Engineer: This site asks a binder to cover exposed aromatic and aliphatic side chains, pair with a strand's backbone and accommodate the charges scattered among them. The target is a DUF2188 domain-containing protein from Hyphomicrobiales, and the binder is an antibody Fv.

The target sequence is: MVTVQSGRHTYYVVQSFSLADGGYVMDKPIEARSEEAALAAARRLAVTKAVTLAFSRAGDPATGEFDGAVLIFSNGELPEELAGALGV

The starting binder is: VH: QVQLVQSGAEVKKPGASVKVSCKASGYNIDSSVMNWVRQATGQGLEWMGWMLPKYGFRGYAQKFQGRVTMTRNTSISTAYMELSSLRSEDTAVYYCARDLNIELFPDSSGMDVWGQGTTVTVSS VL: QSVLTQPPSVSAAPGQKVTISCSGSSSDSGDLINYWYQQLPGTAPKLLIYSNSKRPSGIPDRFSGSKSGTSATLGITGLQTGDEADYYCGTGDFLSDQLHVFGGGTKLTVL

Predicted structure:
């Protein structure tokens, strides 16, 4: 028997950062439909973006209670402080 | 004690720039996100952007994109926000505020420590 | 898009209860996690509620928060004259690069 938790949803996010004067500037994130779609999009962005990562977060959007992020992809070095700030 | 102490009031003319400083004590500035938030007189709070001082990661509110630059000098535990091309509408109190995480981490504390605010007046 | 609507003002007598609503849009989920801030006159904002319902150390339990869907509520019981302040709801999430959005604020008057 598979138990499905009512109201829980998994979001897949691709987050990149662009080099600009003074450091890394956050780009608009892309929401993907699946882990596979997030991975494909992240690999494509990694060709041109200084830092690219993809992650998932599962939780209940009605209550705002979310699990920690699960890293799917990163290219380049992901600083520990940024990973912590993003919940990965 | 964790504390954020900001630079003093500024008076500027339209077209100028202002750079507000925010000195942190009691914690490692490199390990926490610094936000900047402003409030015009009698108005609500307006988020301007964030900076993670280590490696210079940052993000800007769309309204301020192209006019705001957030920087830091970690050797003196200080964050900076510079706003250029000032207009009278930029007259406000500017706050720095610490956040342990970039939003939505389930047990994050939100913007838990705020500076005292810096009044910036832009007048002709 | 996240647009957070608060009533411009609420009032109640000392000792009474009050609630302050915060209604958002679910479009693009920019309102997944709710925060509340108290701003006493002439001071910086102070974090009152985070993660929808949690209180930082030093915030008494007569302040409570809850969220259902795109709606959040701040509850204050046992009102004191020192609670007279502006109250701001805020949201943010991992789906947007606009990490903090504030409501317009609610002025609480304690009569």

Analyst: All structures and outcomes here are computed, and none is measured. H: and L: mark the binder's heavy and light chains, and target residues have no prefix. Numbering runs sequentially along each chain, without an antibody scheme.

Engineer: Does L:F94N with L:S96Y improve affinity?

Analyst: No, predicted affinity drops sharply. In the parent, the best design so far, L:F94 of CDR-L3 nestles among Y11, V13, F55, R57 and F66, while L:S96 grazes M26 and P29. The variant cannot be placed reliably. Losing the ring is a plausible cause, but the mutations are not separated.

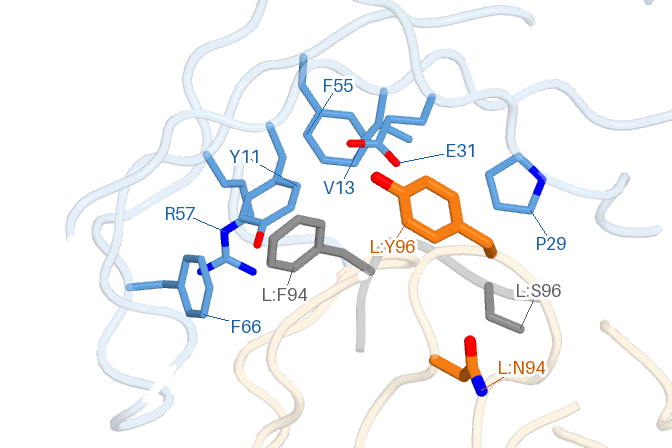
L:F94N and L:S96Y are overlaid on the parent's pose, with old side chains gray, new ones orange and target residues, including Y11, P29 and F66, blue. Here and below, any dashes link polar atoms that lie close in one sampled model; the text counts only contacts that most of the models share.

Engineer: Does H:G56P with H:G59A, in CDR-H2, reduce the hold on the target?

Analyst: Yes, the modelled hold is reduced. Proline keeps the backbone hydrogen bond to Y24, and alanine meets M26 more fully, but H:W50 loses F17 and M26. The added methyl may crowd that tryptophan.

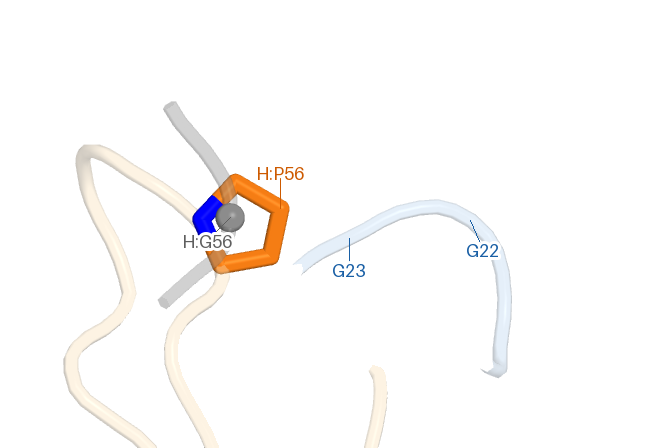
H:G56P is shown beside target G22 and G23.

Engineer: Is binding preserved with H:Y55S?

Analyst: Preserved and improved in the prediction, so this design becomes the parent. The CDR-H2 tyrosine only skims Y24 and E81, whereas serine rests against P79 and hydrogen-bonds to E81 through both side chain and backbone. The pose shifts, and H:K54 gains a salt bridge to E80. A small polar residue seems to let the loop approach this acidic helix.

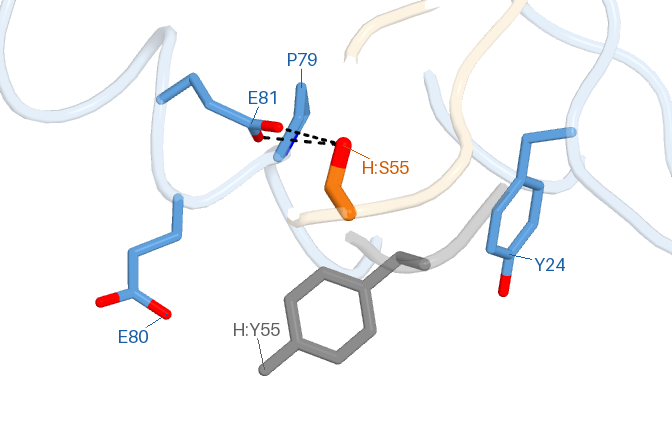
H:Y55S is shown with target Y24, P79, E80 and E81.

Engineer: With H:G59N and H:D107T, is the binder less sticky?

Analyst: Yes, it is predicted to be less sticky. Asparagine leans on M26, and H:W50 again loses F17. In CDR-H3, threonine replaces a salt bridge to R57 with a hydrogen bond and packing. Either change could be responsible.

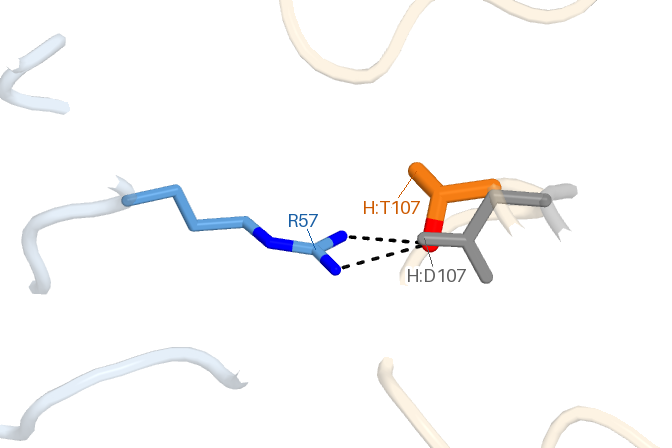
H:D107T is shown beside target R57.

Engineer: Consider L:F94Y. Does it raise, lower or preserve binding?

Analyst: It preserves predicted binding, and the parent stays. Tyrosine keeps Y11, reaches V13 and hydrogen-bonds to E31, but gives up R57 and F66. The gains and losses appear to cancel.

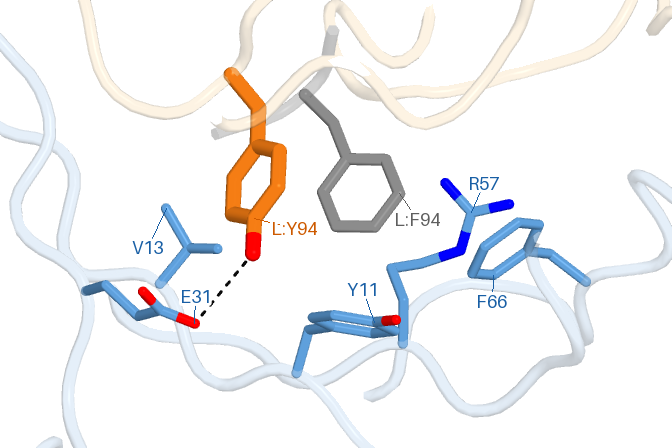
L:F94Y is shown among target Y11, V13, E31, R57 and F66.

Engineer: Does pairing L:F94Y with H:F105D improve affinity?

Analyst: No, computed affinity falls steeply, and no dependable pose emerges. Since L:F94Y alone is neutral, H:F105D is implicated, at least in this pairing. The parent's H:F105 only brushes F55, so the cost may lie in bringing a charge near a nonpolar surface.

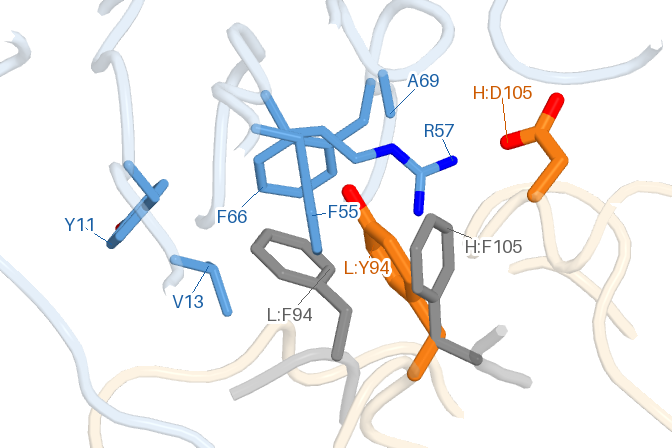
L:F94Y and H:F105D are overlaid on the parent's pose near target Y11, F55, R57 and F66.

Engineer: Does H:L52M loosen the hold?

Analyst: No, the expected hold is about the same, and the mutation is not kept. Leucine at this CDR-H2 position touches E81, and the similarly nonpolar methionine adds P79. Elsewhere, L:K54 loses its salt bridge to E65.

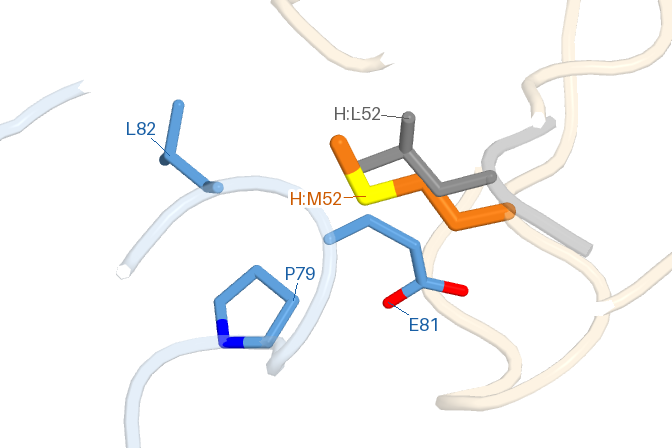
H:L52M is shown with target P79, E81 and L82.

Engineer: Is binding preserved with H:G59I and L:I33R?

Analyst: No, predicted binding is reduced. H:I59 takes up F17 and M26 as H:W50 loses them. In CDR-L1, arginine makes fuller contact with G64 and reaches F66, but puts its positive charge near R57. Crowding and repulsion are both plausible.

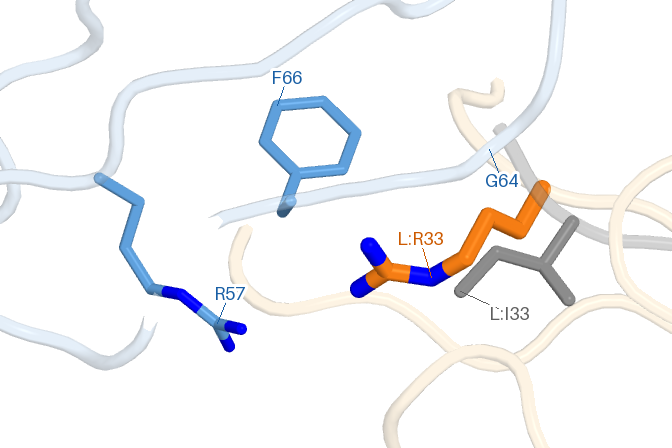
L:I33R is shown with target R57, G64 and F66.

Engineer: Do H:F57Q and L:F94E make the binder less sticky?

Analyst: Yes, far less sticky by prediction, with no trustworthy placement. In the parent, H:F57 of CDR-H2 lies against F17, Y24, V51 and P79, and L:F94 against Y11, R57 and F66. Polar replacements probably cover these largely nonpolar patches poorly.

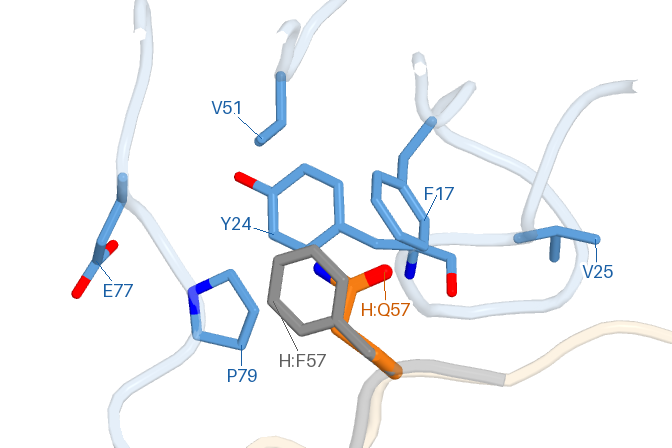
H:F57Q is overlaid on the parent's pose near target F17, Y24, V51 and P79.

Engineer: Consider H:F57I with L:S96F. Does binding rise, fall or stay level?

Analyst: Modelled binding falls a long way. Isoleucine retains F17, Y24 and P79 but misses V51, while L:F96, like the serine, hardly engages the target. H:K54 also loses its backbone hydrogen bond to E81. Shape may matter at H:57, though its effect is not isolated.

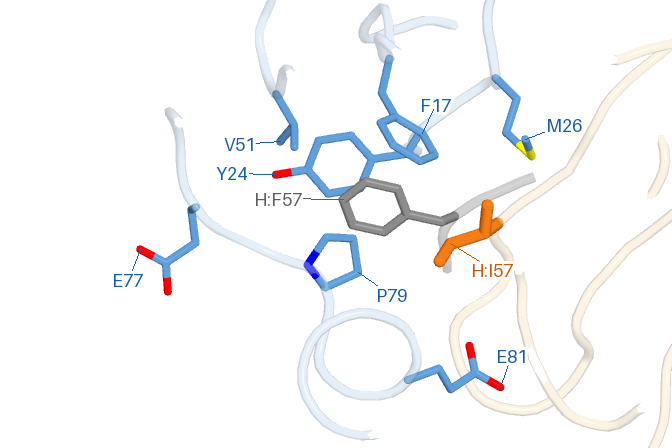
H:F57I is shown among target F17, Y24, V51 and P79.

Engineer: Does H:S55G improve affinity?

Analyst: No, predicted affinity drops. Glycine gives up the P79 contact and the hydrogen bonds to E81, leaving a faint touch on Y24. This suggests that serine offers more than small size, probably through its hydroxyl.

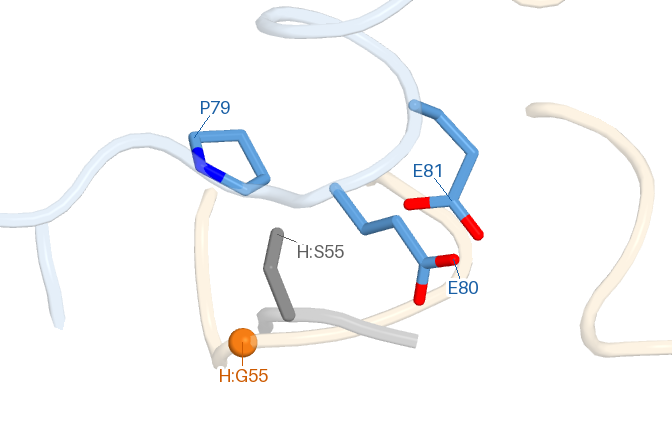
H:S55G is shown beside target P79, E80 and E81.

Engineer: Does L:I33H weaken the hold?

Analyst: No, the computed hold is essentially unaffected, and the parent stays. Both side chains only graze G64, which may explain the tolerance.

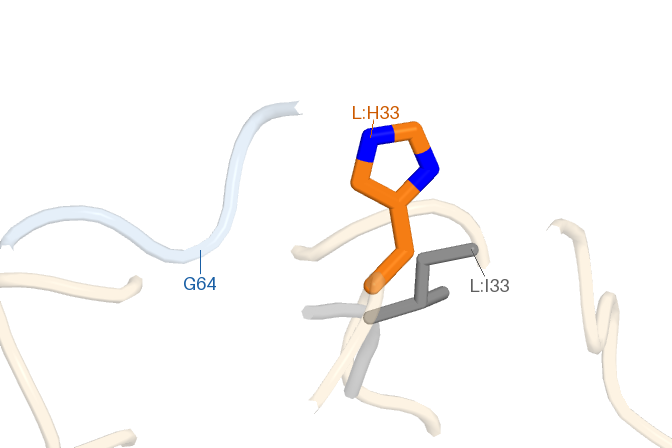
L:I33H is shown near target G64, with the parent overlaid on the new pose.

Engineer: Is binding preserved with H:F57S and H:F105Y?

Analyst: No, it is predicted to decline. Serine leaves the patch around F17 and Y24 for L82, while H:Y105 reaches M26 and L86 in a shifted pose. H:K54 loses its salt bridge to E80. The new contacts apparently fail to compensate.

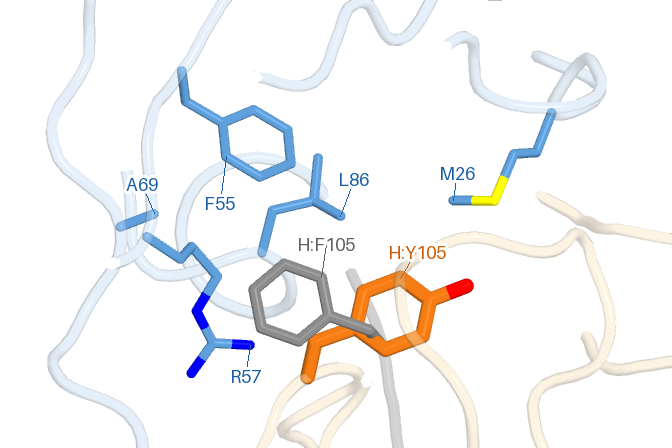
H:F105Y is shown with target M26, F55, R57 and L86.

Engineer: With H:N101Y and H:D107L, does the binder become less sticky?

Analyst: No, it is predicted to be stickier, and this design becomes the parent. Leucine trades the R57 salt bridge for nonpolar contact with F66, while the backbone of H:L104 hydrogen-bonds to R57. Neither residue at H:101 contacts the target consistently. Leucine offers the more visible explanation, but tyrosine could help shape CDR-H3, so the credit belongs to the pair.

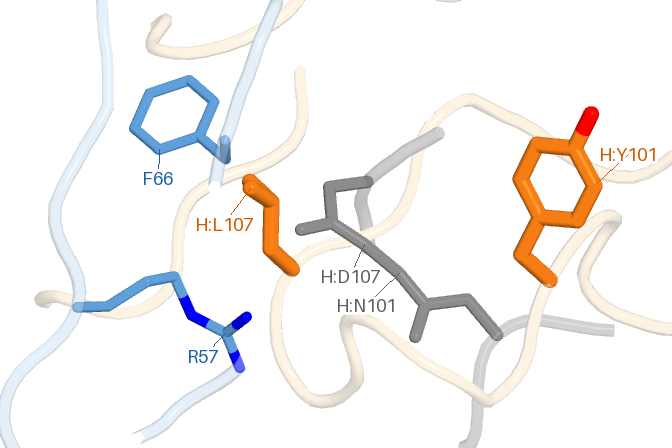
H:D107L and H:N101Y are shown with target R57 and F66, with the parent overlaid on the new pose.

Engineer: Consider H:F57L with L:L32V. Does it raise, lower or preserve binding?

Analyst: It greatly lowers predicted binding. The pose shifts, and H:L57 keeps F17 and Y24 but exchanges V51 and the stretch from E77 to P79 for V25 and L82. In CDR-L1, the shorter valine loses P61 and F66. Both mutations stay hydrophobic, which suggests that reach and shape matter.

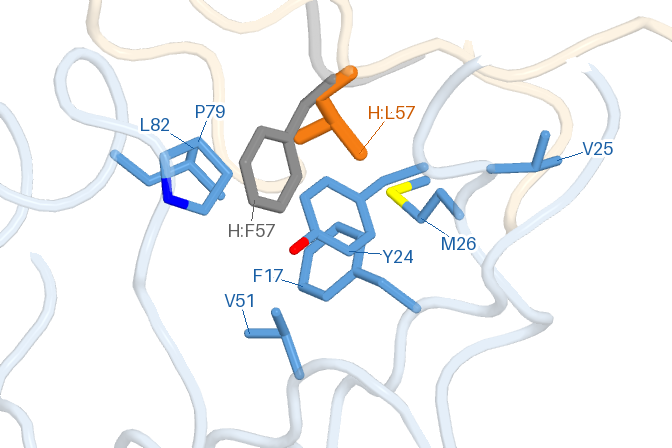
H:F57L is shown among target F17, Y24, V25, V51 and L82.

Engineer: Does H:R58K with L:L32N improve affinity?

Analyst: No, expected affinity drops sharply. Lysine retains arginine's CDR-H2 contacts with D21, Y24, V25 and M26, whereas asparagine loses F66 and scarcely reaches P61. That points toward L:L32N, though contacts change elsewhere too and lysine cannot be cleared.

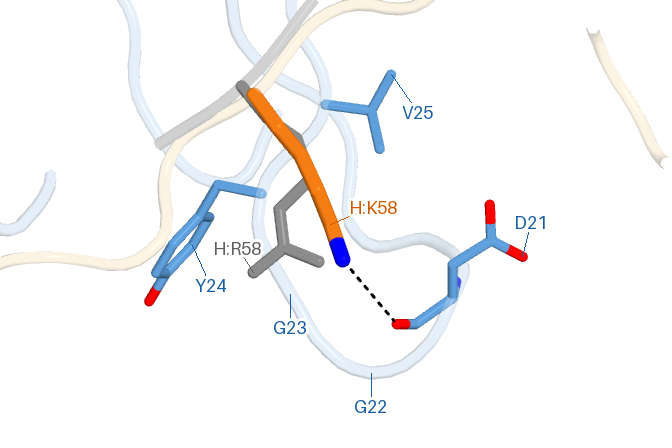
H:R58K is shown beside target D21 through V25.

Engineer: Which design is best overall?

Analyst: The one carrying H:Y55S, H:N101Y and H:D107L. It is predicted to bind far better than the start, with a confidently modelled interface.

Its sequence is: VH: QVQLVQSGAEVKKPGASVKVSCKASGYNIDSSVMNWVRQATGQGLEWMGWMLPKSGFRGYAQKFQGRVTMTRNTSISTAYMELSSLRSEDTAVYYCARDLYIELFPLSSGMDVWGQGTTVTVSS VL: QSVLTQPPSVSAAPGQKVTISCSGSSSDSGDLINYWYQQLPGTAPKLLIYSNSKRPSGIPDRFSGSKSGTSATLGITGLQTGDEADYYCGTGDFLSDQLHVFGGGTKLTVL

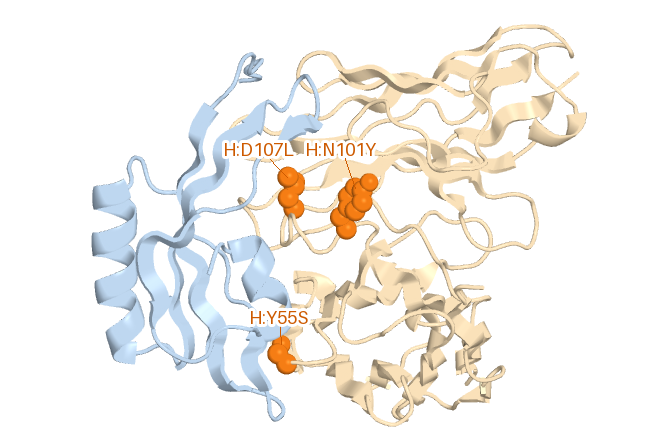
The whole final complex shows the target in pale blue, the binder in pale orange and the side chains that differ from the start as orange spheres.

Engineer: What does this target want from a binder?

Analyst: The predictions favor phenylalanine at H:57 against F17, Y24 and V51, an aromatic ring at L:94 beside Y11, and leucines at L:32 and H:107 around F66. These preferences rest mostly on paired mutations. The clearest single result favors serine at H:55, hydrogen-bonding to E81 while H:K54 pairs with E80. The backbone of H:R58 satisfies the target strand at Y24 and M26.

They also favor keeping glycine at H:59, apparently to leave H:W50 room against F17 and M26. They argue against shrinking the hydrophobic anchors or swapping them for small polar or charged residues, and, more tentatively, against an acid at H:105 or a positive charge at L:33 near R57.